Engineer: The target is a winged helix-turn-helix domain-containing protein from Methanobrevibacter.

Target sequence: MSEQKPIQIFSNPNENIGVNVIKSPVKLTILEMLRNNAMEFDEIVNNVGKSKSTVSVHLKSLREDGIISYKVHPVDNRKKIFYLNSKYLGSVDLKEKKN

Starting minibinder: SMEEKEEEVKEYYFEVRSNAYKAMAIIDKEKYSEEDIKELKRLIRRIRFLIKKALEVLEEVKKMPNIDEKILENINIDIFLAQGHLGVVLHMAQ

Computed backbone of the complex, before any changes:
Amino acid sequence: MSEQKPIQIFSNPNENIGVNVIKSPVKLTILEMLRNNAMEFDEIVNNVGKSKSTVSVHLKSLREDGIISYKVHPVDNRKKIFYLNSKYLGSVDLKEKKN
Amino acid sequence: SMEEKEEEVKEYYFEVRSNAYKAMAIIDKEKYSEEDIKELKRLIRRIRFLIKKALEVLEEVKKMPNIDEKILENINIDIFLAQGHLGVVLHMAQ
């Protein structure tokens, strides 16, 4: 009986409870994995189930936003180990000016 | 104790994640019943409530003496990810 009309009741702009800038399920999945431990690029790709290029674009976006960072692998300096910027996350401004 | 506060926030985060997945399952349906709309509203309201509770716990921890920085970081991570789940649900629902 109900129409296919979009669920507009969930676009209420007055409900401001600190929604952050993450609106991508792929980005959220990556961050969920990094919550558990720092990971190499290939590990992230294997667990996300997306192409290397897709994962790379999301990691770049997250790094540019300051949400994650990386360090060089201690044994193989061609590899990057990604981790959450946990101290930055505590200082993130919940209202982000859009460019 | 701070450890109890950290566990409390973690439990809020897991419930937010669970409710967000339920909300996403409703949003993915081809048709929505009146009950689906009511349940989705309830889930989003519950998620917002849980995030508010987690933020209140964070403020309590910030007022405690001898703050353990690792516990504070873990709380901040869980709140940030809880907010991310809400953001994804709201974005998908539009």

Analyst: Every structure and binding effect discussed here is computed, not measured.

Engineer: The first variant makes two binder mutations in helix 3, F to Y at position 80 and L to K at position 81. F80 rests against target N20, I22, I67, L89 and V92, and L81 against target L31 and R35. What's the verdict?

Analyst: Unfavorable: predicted binding is far weaker, with no reliable docking arrangement. A hydroxyl and a charge probably suit this largely greasy surface poorly, though their effects can't be separated. The starting design remains the reference.

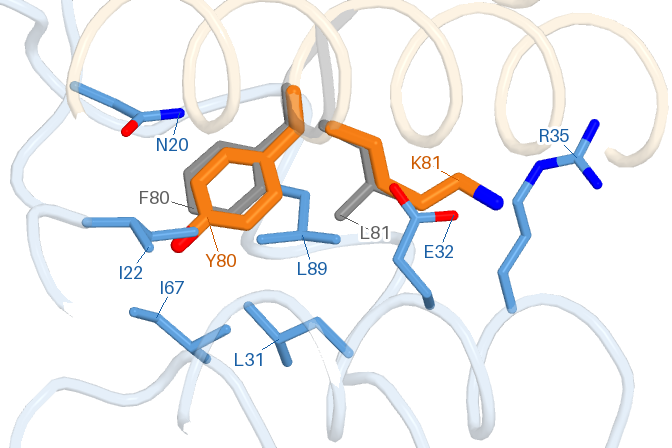
F to Y at position 80 and L to K at position 81, overlaid on the earlier pose near target I22, L31 and I67, with old side chains gray, new ones orange and target residues blue. These views use one predicted model apiece and draw its polar contacts as dashes; only those that persist from model to model count as bonds in the text.

Engineer: Do G to W at position 84 and Q to F at position 94 do anything to binding? G84, in helix 3, grazes target N20, I22 and L28, while the terminal Q94 has no lasting contact.

Analyst: Yes, they greatly weaken predicted binding, and the binder finds no dependable position. Tryptophan plausibly can't fit where glycine lay so close to the target.

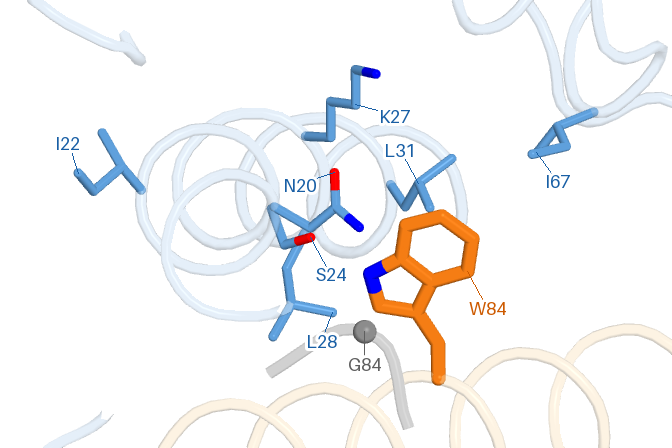
G to W at position 84, with target N20, I22 and L28.

Engineer: Is binding lost with F to Y at position 14, in helix 1? F14 only brushes target R35.

Analyst: No, predicted binding is about the same. Y14 brushes R35 too, so the hydroxyl seems to add little. The reference stands.

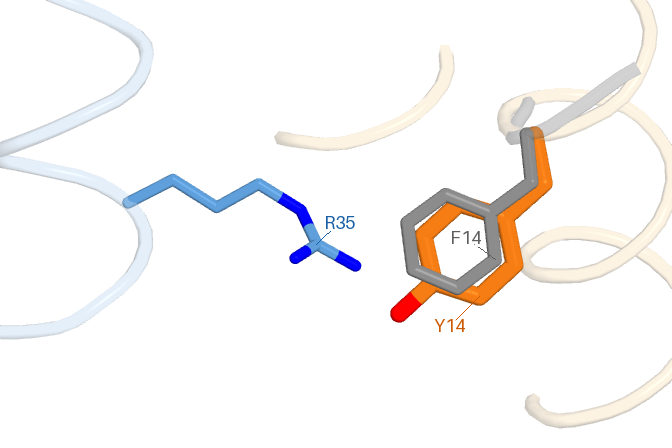
F to Y at position 14, with target R35.

Engineer: Does L to W at position 81 cost us anything? That's the leucine against target L31 and R35.

Analyst: Yes, a great deal of predicted binding, and no convincing complex emerges. Tryptophan is hydrophobic too, so its size or shape is the likely problem.

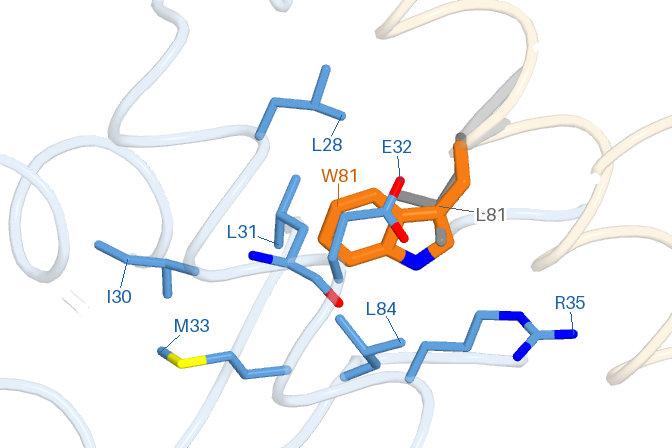
L to W at position 81, overlaid on the earlier pose near target L28, L31 and R35.

Engineer: Next are Y to Q at position 13 and K to R at position 41. Y13, in helix 1, hydrogen-bonds to target E32 and lies against E32 and R35. K41, in helix 2, skims target I9. Is this an improvement on the reference?

Analyst: No, a predicted step backward. Q13 keeps the hydrogen bond but loses the ring's packing, which may be the cost. R41 meets target F10 and binder L81 reaches target E32, but binder E73 loses its hydrogen bond to target S86.

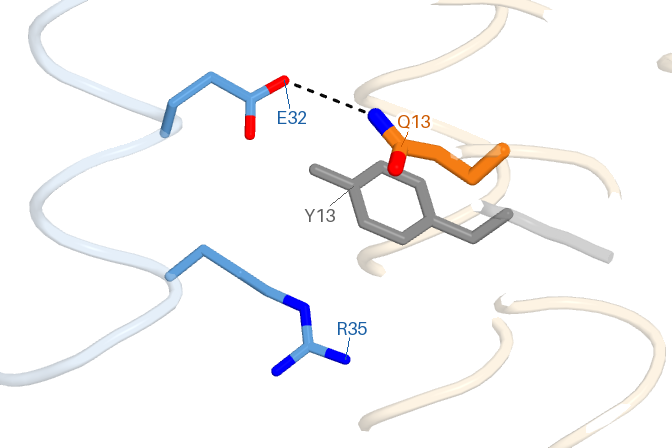
Y to Q at position 13, with target E32 and R35.

Engineer: What's the verdict on Y to V at position 13 with I to V at position 37? Y13 holds target E32 and R35, and I37, in helix 2, leans on target I7.

Analyst: Unfavorable: weaker predicted binding. Neither valine keeps a steady contact, presumably because both are too short, and either could be responsible.

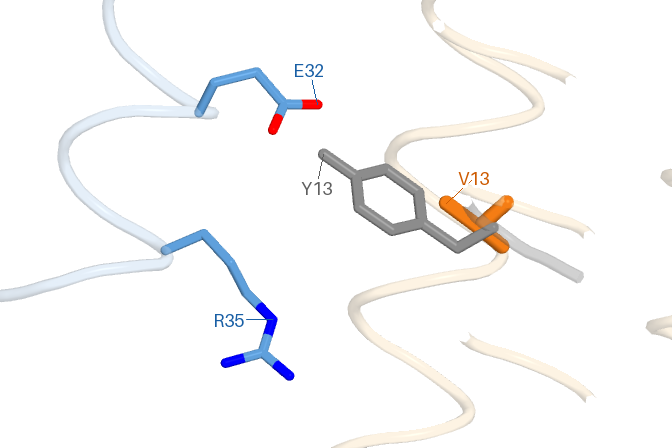
Y to V at position 13, with target E32 and R35.

Engineer: Do R to K at position 17 and Y to R at position 32 change anything? R17, in helix 1, forms a salt bridge with target E32. The binder's Y32 sits in a loop without a regular partner.

Analyst: Yes, they strengthen predicted binding, and this becomes the reference. K17 keeps the salt bridge and also packs against target E32, while binder R32 grazes target Q4 and I7. Binder R48 stops packing on target E15. Lysine may fit more snugly, but neither mutation is tested alone.

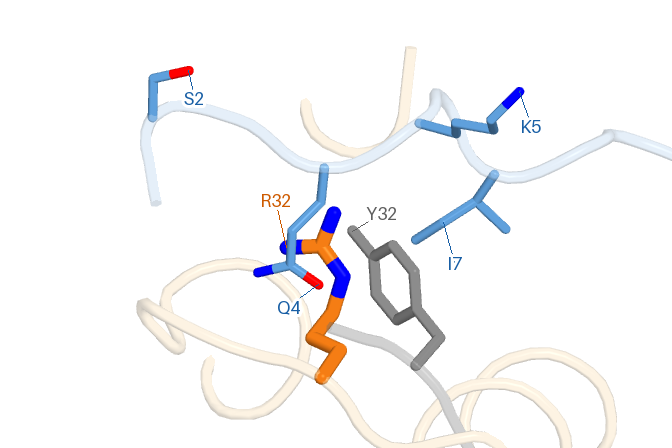
Y to R at position 32, with target Q4 and I7.

Engineer: Is binding lost with K to R at position 31 and E to A at position 73? Loop residue K31 has no steady contact, and E73, in helix 3, touches and hydrogen-bonds to target S86.

Analyst: No, it's preserved in the prediction, and the reference stays. R31 remains unengaged, A73 hardly reaches S86, and binder I77 picks up target L89. The hydrogen bond appears dispensable, perhaps because water can replace it.

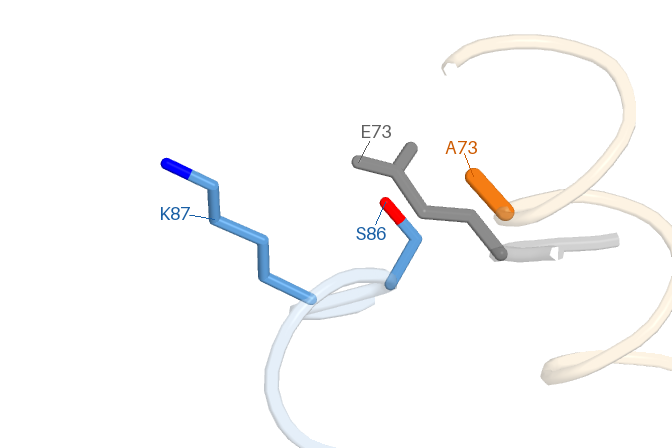
E to A at position 73, with target S86 and K87.

Engineer: Do Y to H at position 13 and G to R at position 87 cost us anything? Y13 engages target E32 and R35, and G87, in helix 3, lightly touches target V19, I22 and K23.

Analyst: Yes, predicted binding falls sharply, leaving no trustworthy placement. Arginine may crowd the target loop, though replacing the tyrosine could contribute too.

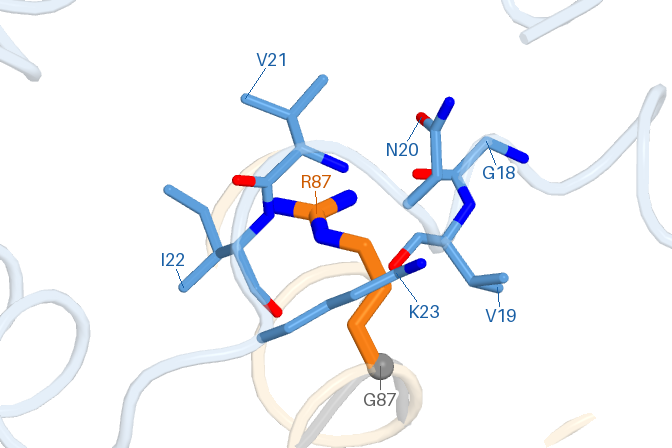
G to R at position 87, overlaid on the earlier pose near target V19, I22 and K23.

Engineer: Does G to S at position 87, beside that same loop, improve on the reference?

Analyst: Yes, a predicted improvement, and the new reference. S87 hydrogen-bonds to the backbone of target N20. Binder F80 regains its backbone hydrogen bond to N20, and binder R48 again packs on target E15 and bonds to its backbone. Serine seems small enough to fit while helping to hold the loop.

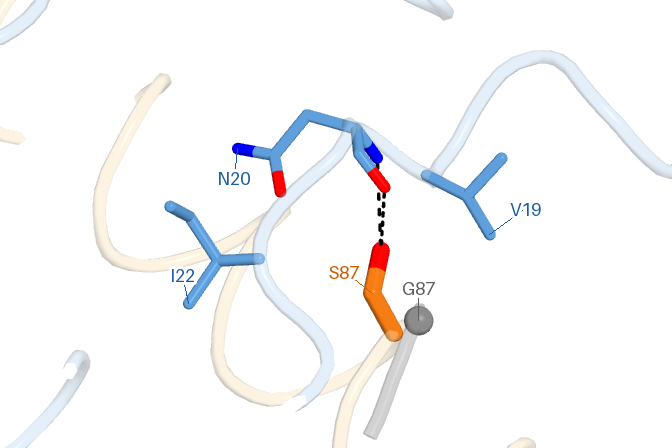
G to S at position 87, with target V19, N20 and I22.

Engineer: What's the verdict on Q to F at position 83 with A to M at position 93? Both are in helix 3, where Q83 lies along target G18, V19 and N20, and A93 just reaches target I7.

Analyst: Unfavorable: predicted binding weakens, and the binder shifts. F83 meets target I17 and V19, while M93 finds no steady partner. Binder S87 gains backbone bonds to target V19 and I22, but binder F80 loses target N20 and binder L86 loses V19. The ring may disturb the loop's fit.

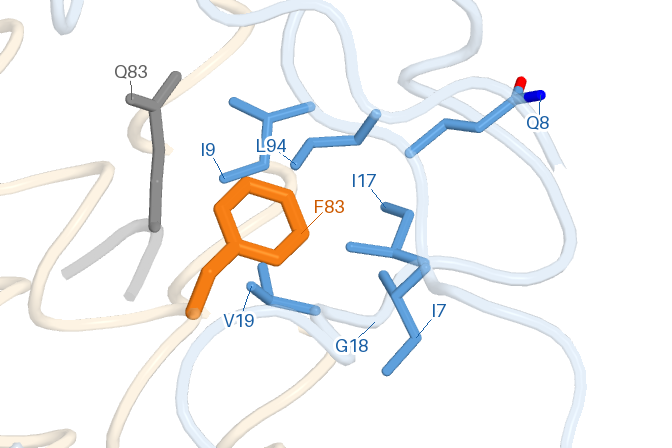
Q to F at position 83, with target I17, G18 and V19.

Engineer: At the same sites, do Q to V at position 83 and A to Y at position 93 affect binding?

Analyst: Yes, they weaken it greatly in the prediction. The binder moves again, with V83 against target I9 and I17 and Y93 unengaged. New contacts form elsewhere, but binder F80 again leaves target N20. Hydrophobic contact at 83 apparently can't replace glutamine's fit, though the tyrosine may share the blame.

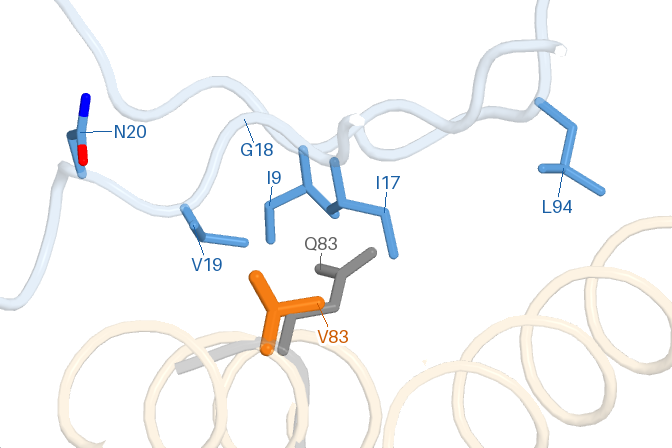
Q to V at position 83, with target I9, I17 and N20.

Engineer: Is binding lost with Q to H at position 83 alone, where glutamine follows target G18 to N20?

Analyst: Yes, predicted binding declines. H83 touches target G18 and L94, and once more binder F80 loses target N20, while binder L86 loses target V19. All three replacements break the F80 contact, suggesting that slender, flexible glutamine helps keep this loop seated.

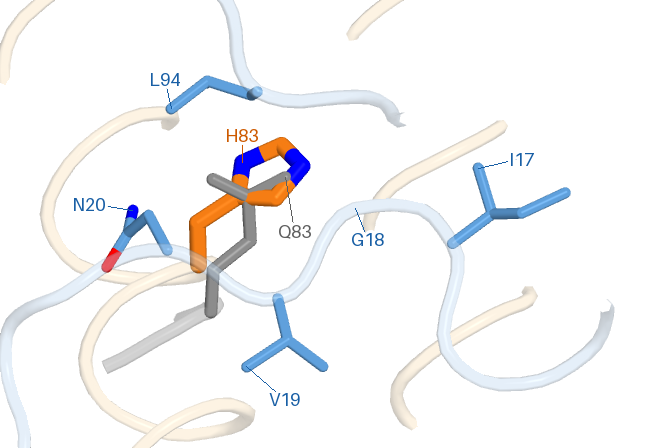
Q to H at position 83, with target G18, N20 and L94.

Engineer: Does L to F at position 90 cost us anything? L90, in helix 3, rests on target I9.

Analyst: Yes, predicted binding drops. F90 reaches target F10, P13 and I17, but binder Q83 and L86 lose target V19, and binder S87 trades its bond to target N20 for one to I22. The larger ring probably rearranges the loop at its neighbors' expense.

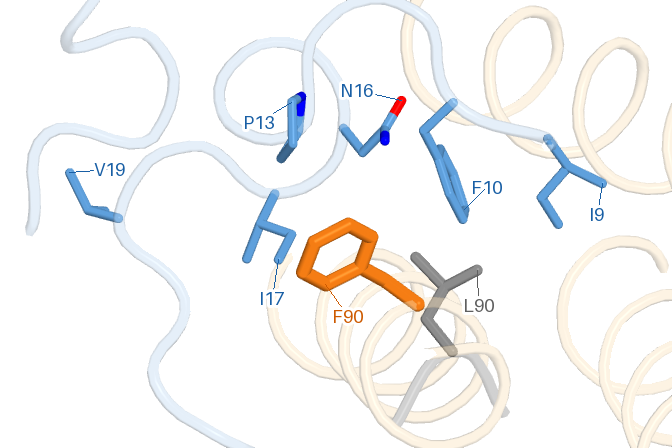
L to F at position 90, with target I9, F10, P13 and I17.

Engineer: Do S to A at position 18, in helix 1, and I to V at position 44, in helix 2, improve on the reference? Neither original residue has a consistent target contact.

Analyst: No, the prediction is roughly equal, so the reference stays. A18 remains unengaged, V44 skims target I9, and binder A93 gains a backbone hydrogen bond with target I7. Both mutated sites seem peripheral.

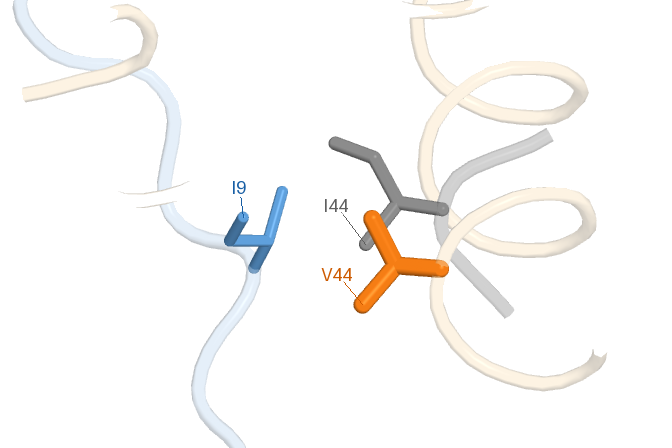
I to V at position 44, with target I9.

Engineer: What's the verdict on L to N at position 81, the leucine on target L31 and R35?

Analyst: Unfavorable: far weaker predicted binding. The binder docks differently, with N81 against target L94 and hydrogen-bonded to the backbone of target K95. Asparagine is close to leucine in size but polar. Taken with tryptophan, that suggests the site needs both the right shape and a greasy side chain.

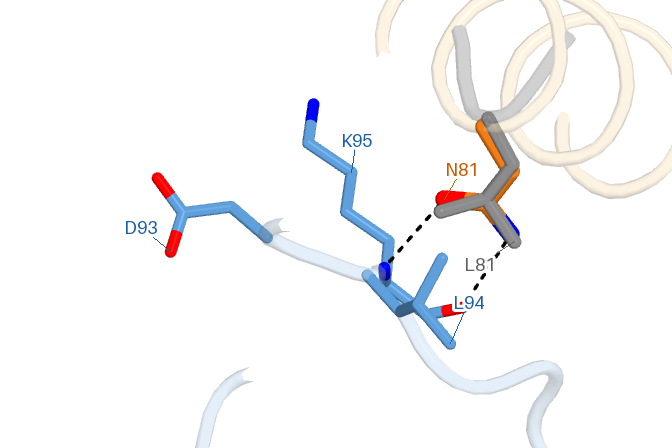
L to N at position 81, with the old binder overlaid on the new pose near target D93, L94 and K95.

Engineer: Do L to E at position 40 and R to S at position 48, both in helix 2, affect binding? L40 contacts target I7, and R48 lies against target E15 and hydrogen-bonds to its backbone.

Analyst: Yes, they weaken predicted binding. E40 loses I7, and S48 only grazes target E15 and I17. Removing a hydrophobic contact or a positive charge beside a glutamate could each account for it.

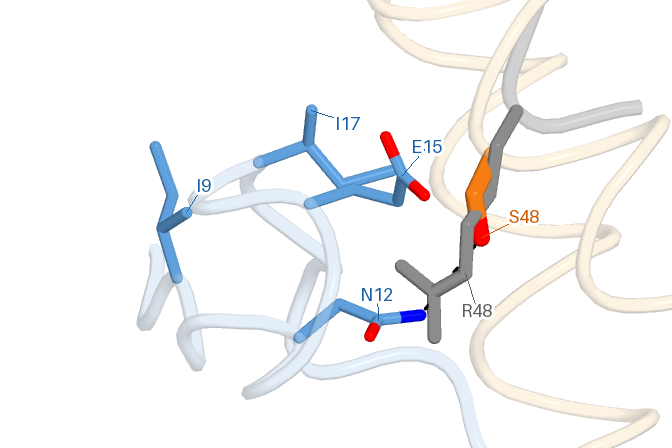
R to S at position 48, with target E15 and I17.

Engineer: Is binding lost with E to R at position 73 and V to L at position 88? E73 touches target S86 and K87 and hydrogen-bonds to S86. V88, in helix 3, nestles among target I22, K23, P25 and L28.

Analyst: Yes, predicted binding declines steeply. R73 touches S86 without the hydrogen bond, L88 exchanges target I22 for S24, and binder Q83 loses target V19. Since alanine is tolerated at 73, the lost bond is an unlikely cause. Crowding by leucine or repulsion between arginine and target K87 is more plausible.

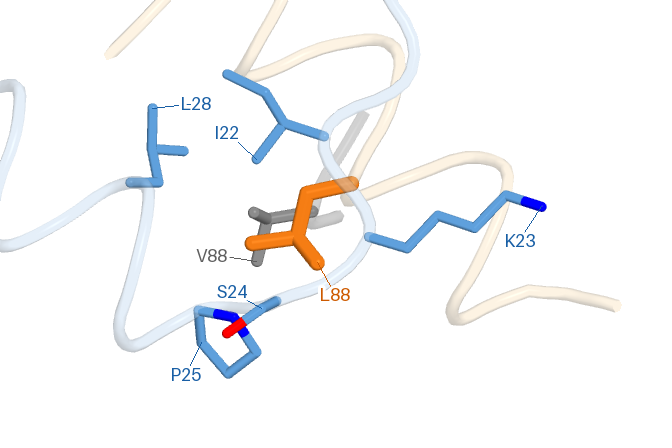
V to L at position 88, with target I22, S24, P25 and L28.

Engineer: Do G to A at position 84 and M to Q at position 92 cost us anything? In helix 3, G84 grazes target N20, I22 and L28, and M92 grazes target P25.

Analyst: No, predicted binding increases, and this becomes the reference. A84 packs against target I22 and Q92 against P25. A methyl group may fill a gap too small for tryptophan, and alanine favors helices more than glycine does, but the credit belongs to the pair.

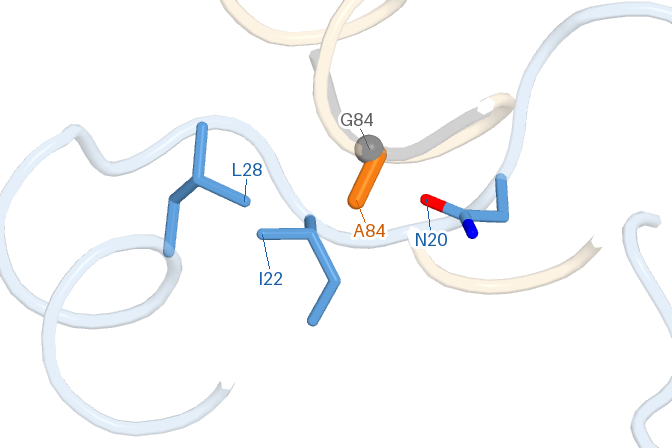
G to A at position 84, with target N20, I22 and L28.

Engineer: Which design is best overall?

Analyst: That last variant, with a confidently modelled interface and far better predicted binding than the start. It carries R to K at position 17, Y to R at position 32, G to A at position 84, G to S at position 87 and M to Q at position 92.

Final sequence: SMEEKEEEVKEYYFEVKSNAYKAMAIIDKEKRSEEDIKELKRLIRRIRFLIKKALEVLEEVKKMPNIDEKILENINIDIFLAQAHLSVVLHQAQ

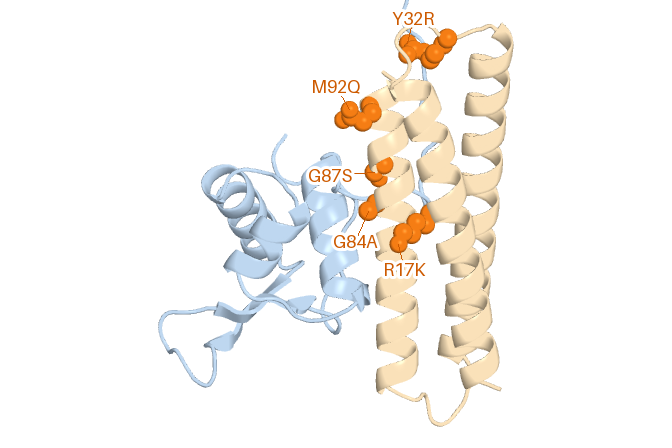
The final complex, with the target pale blue, the binder pale orange and side chains that differ from the start as orange spheres.

Engineer: So what does this target want from a binder?

Analyst: The predictions favor a close-fitting helix 3 with a hydrophobic center: F80 against target I22, I67 and L89, L81 against target L31, and V88 against target P25 and L28. Along the target's G18 to I22 loop, they favor glutamine at 83, alanine at 84 and serine at 87, with leucine at 90 on nearby target I9.

Around that center, the best design meets target E32 with Y13, K17 and H85, and target R35 with I77 and D78. Helix 2 seems worth keeping hydrophobic at 37 and 40 and positive at 48, though that evidence comes from paired mutations.

The predictions disfavor polar or oversized residues at 81, the tested substitutes for Q83, and a ring at 90. Variants with extra bulk at 84, 87 or 88 also fare poorly, each alongside a second mutation. Small additions that preserve the loop's fit are favored over large side chains that gain contacts while disrupting their neighbors'.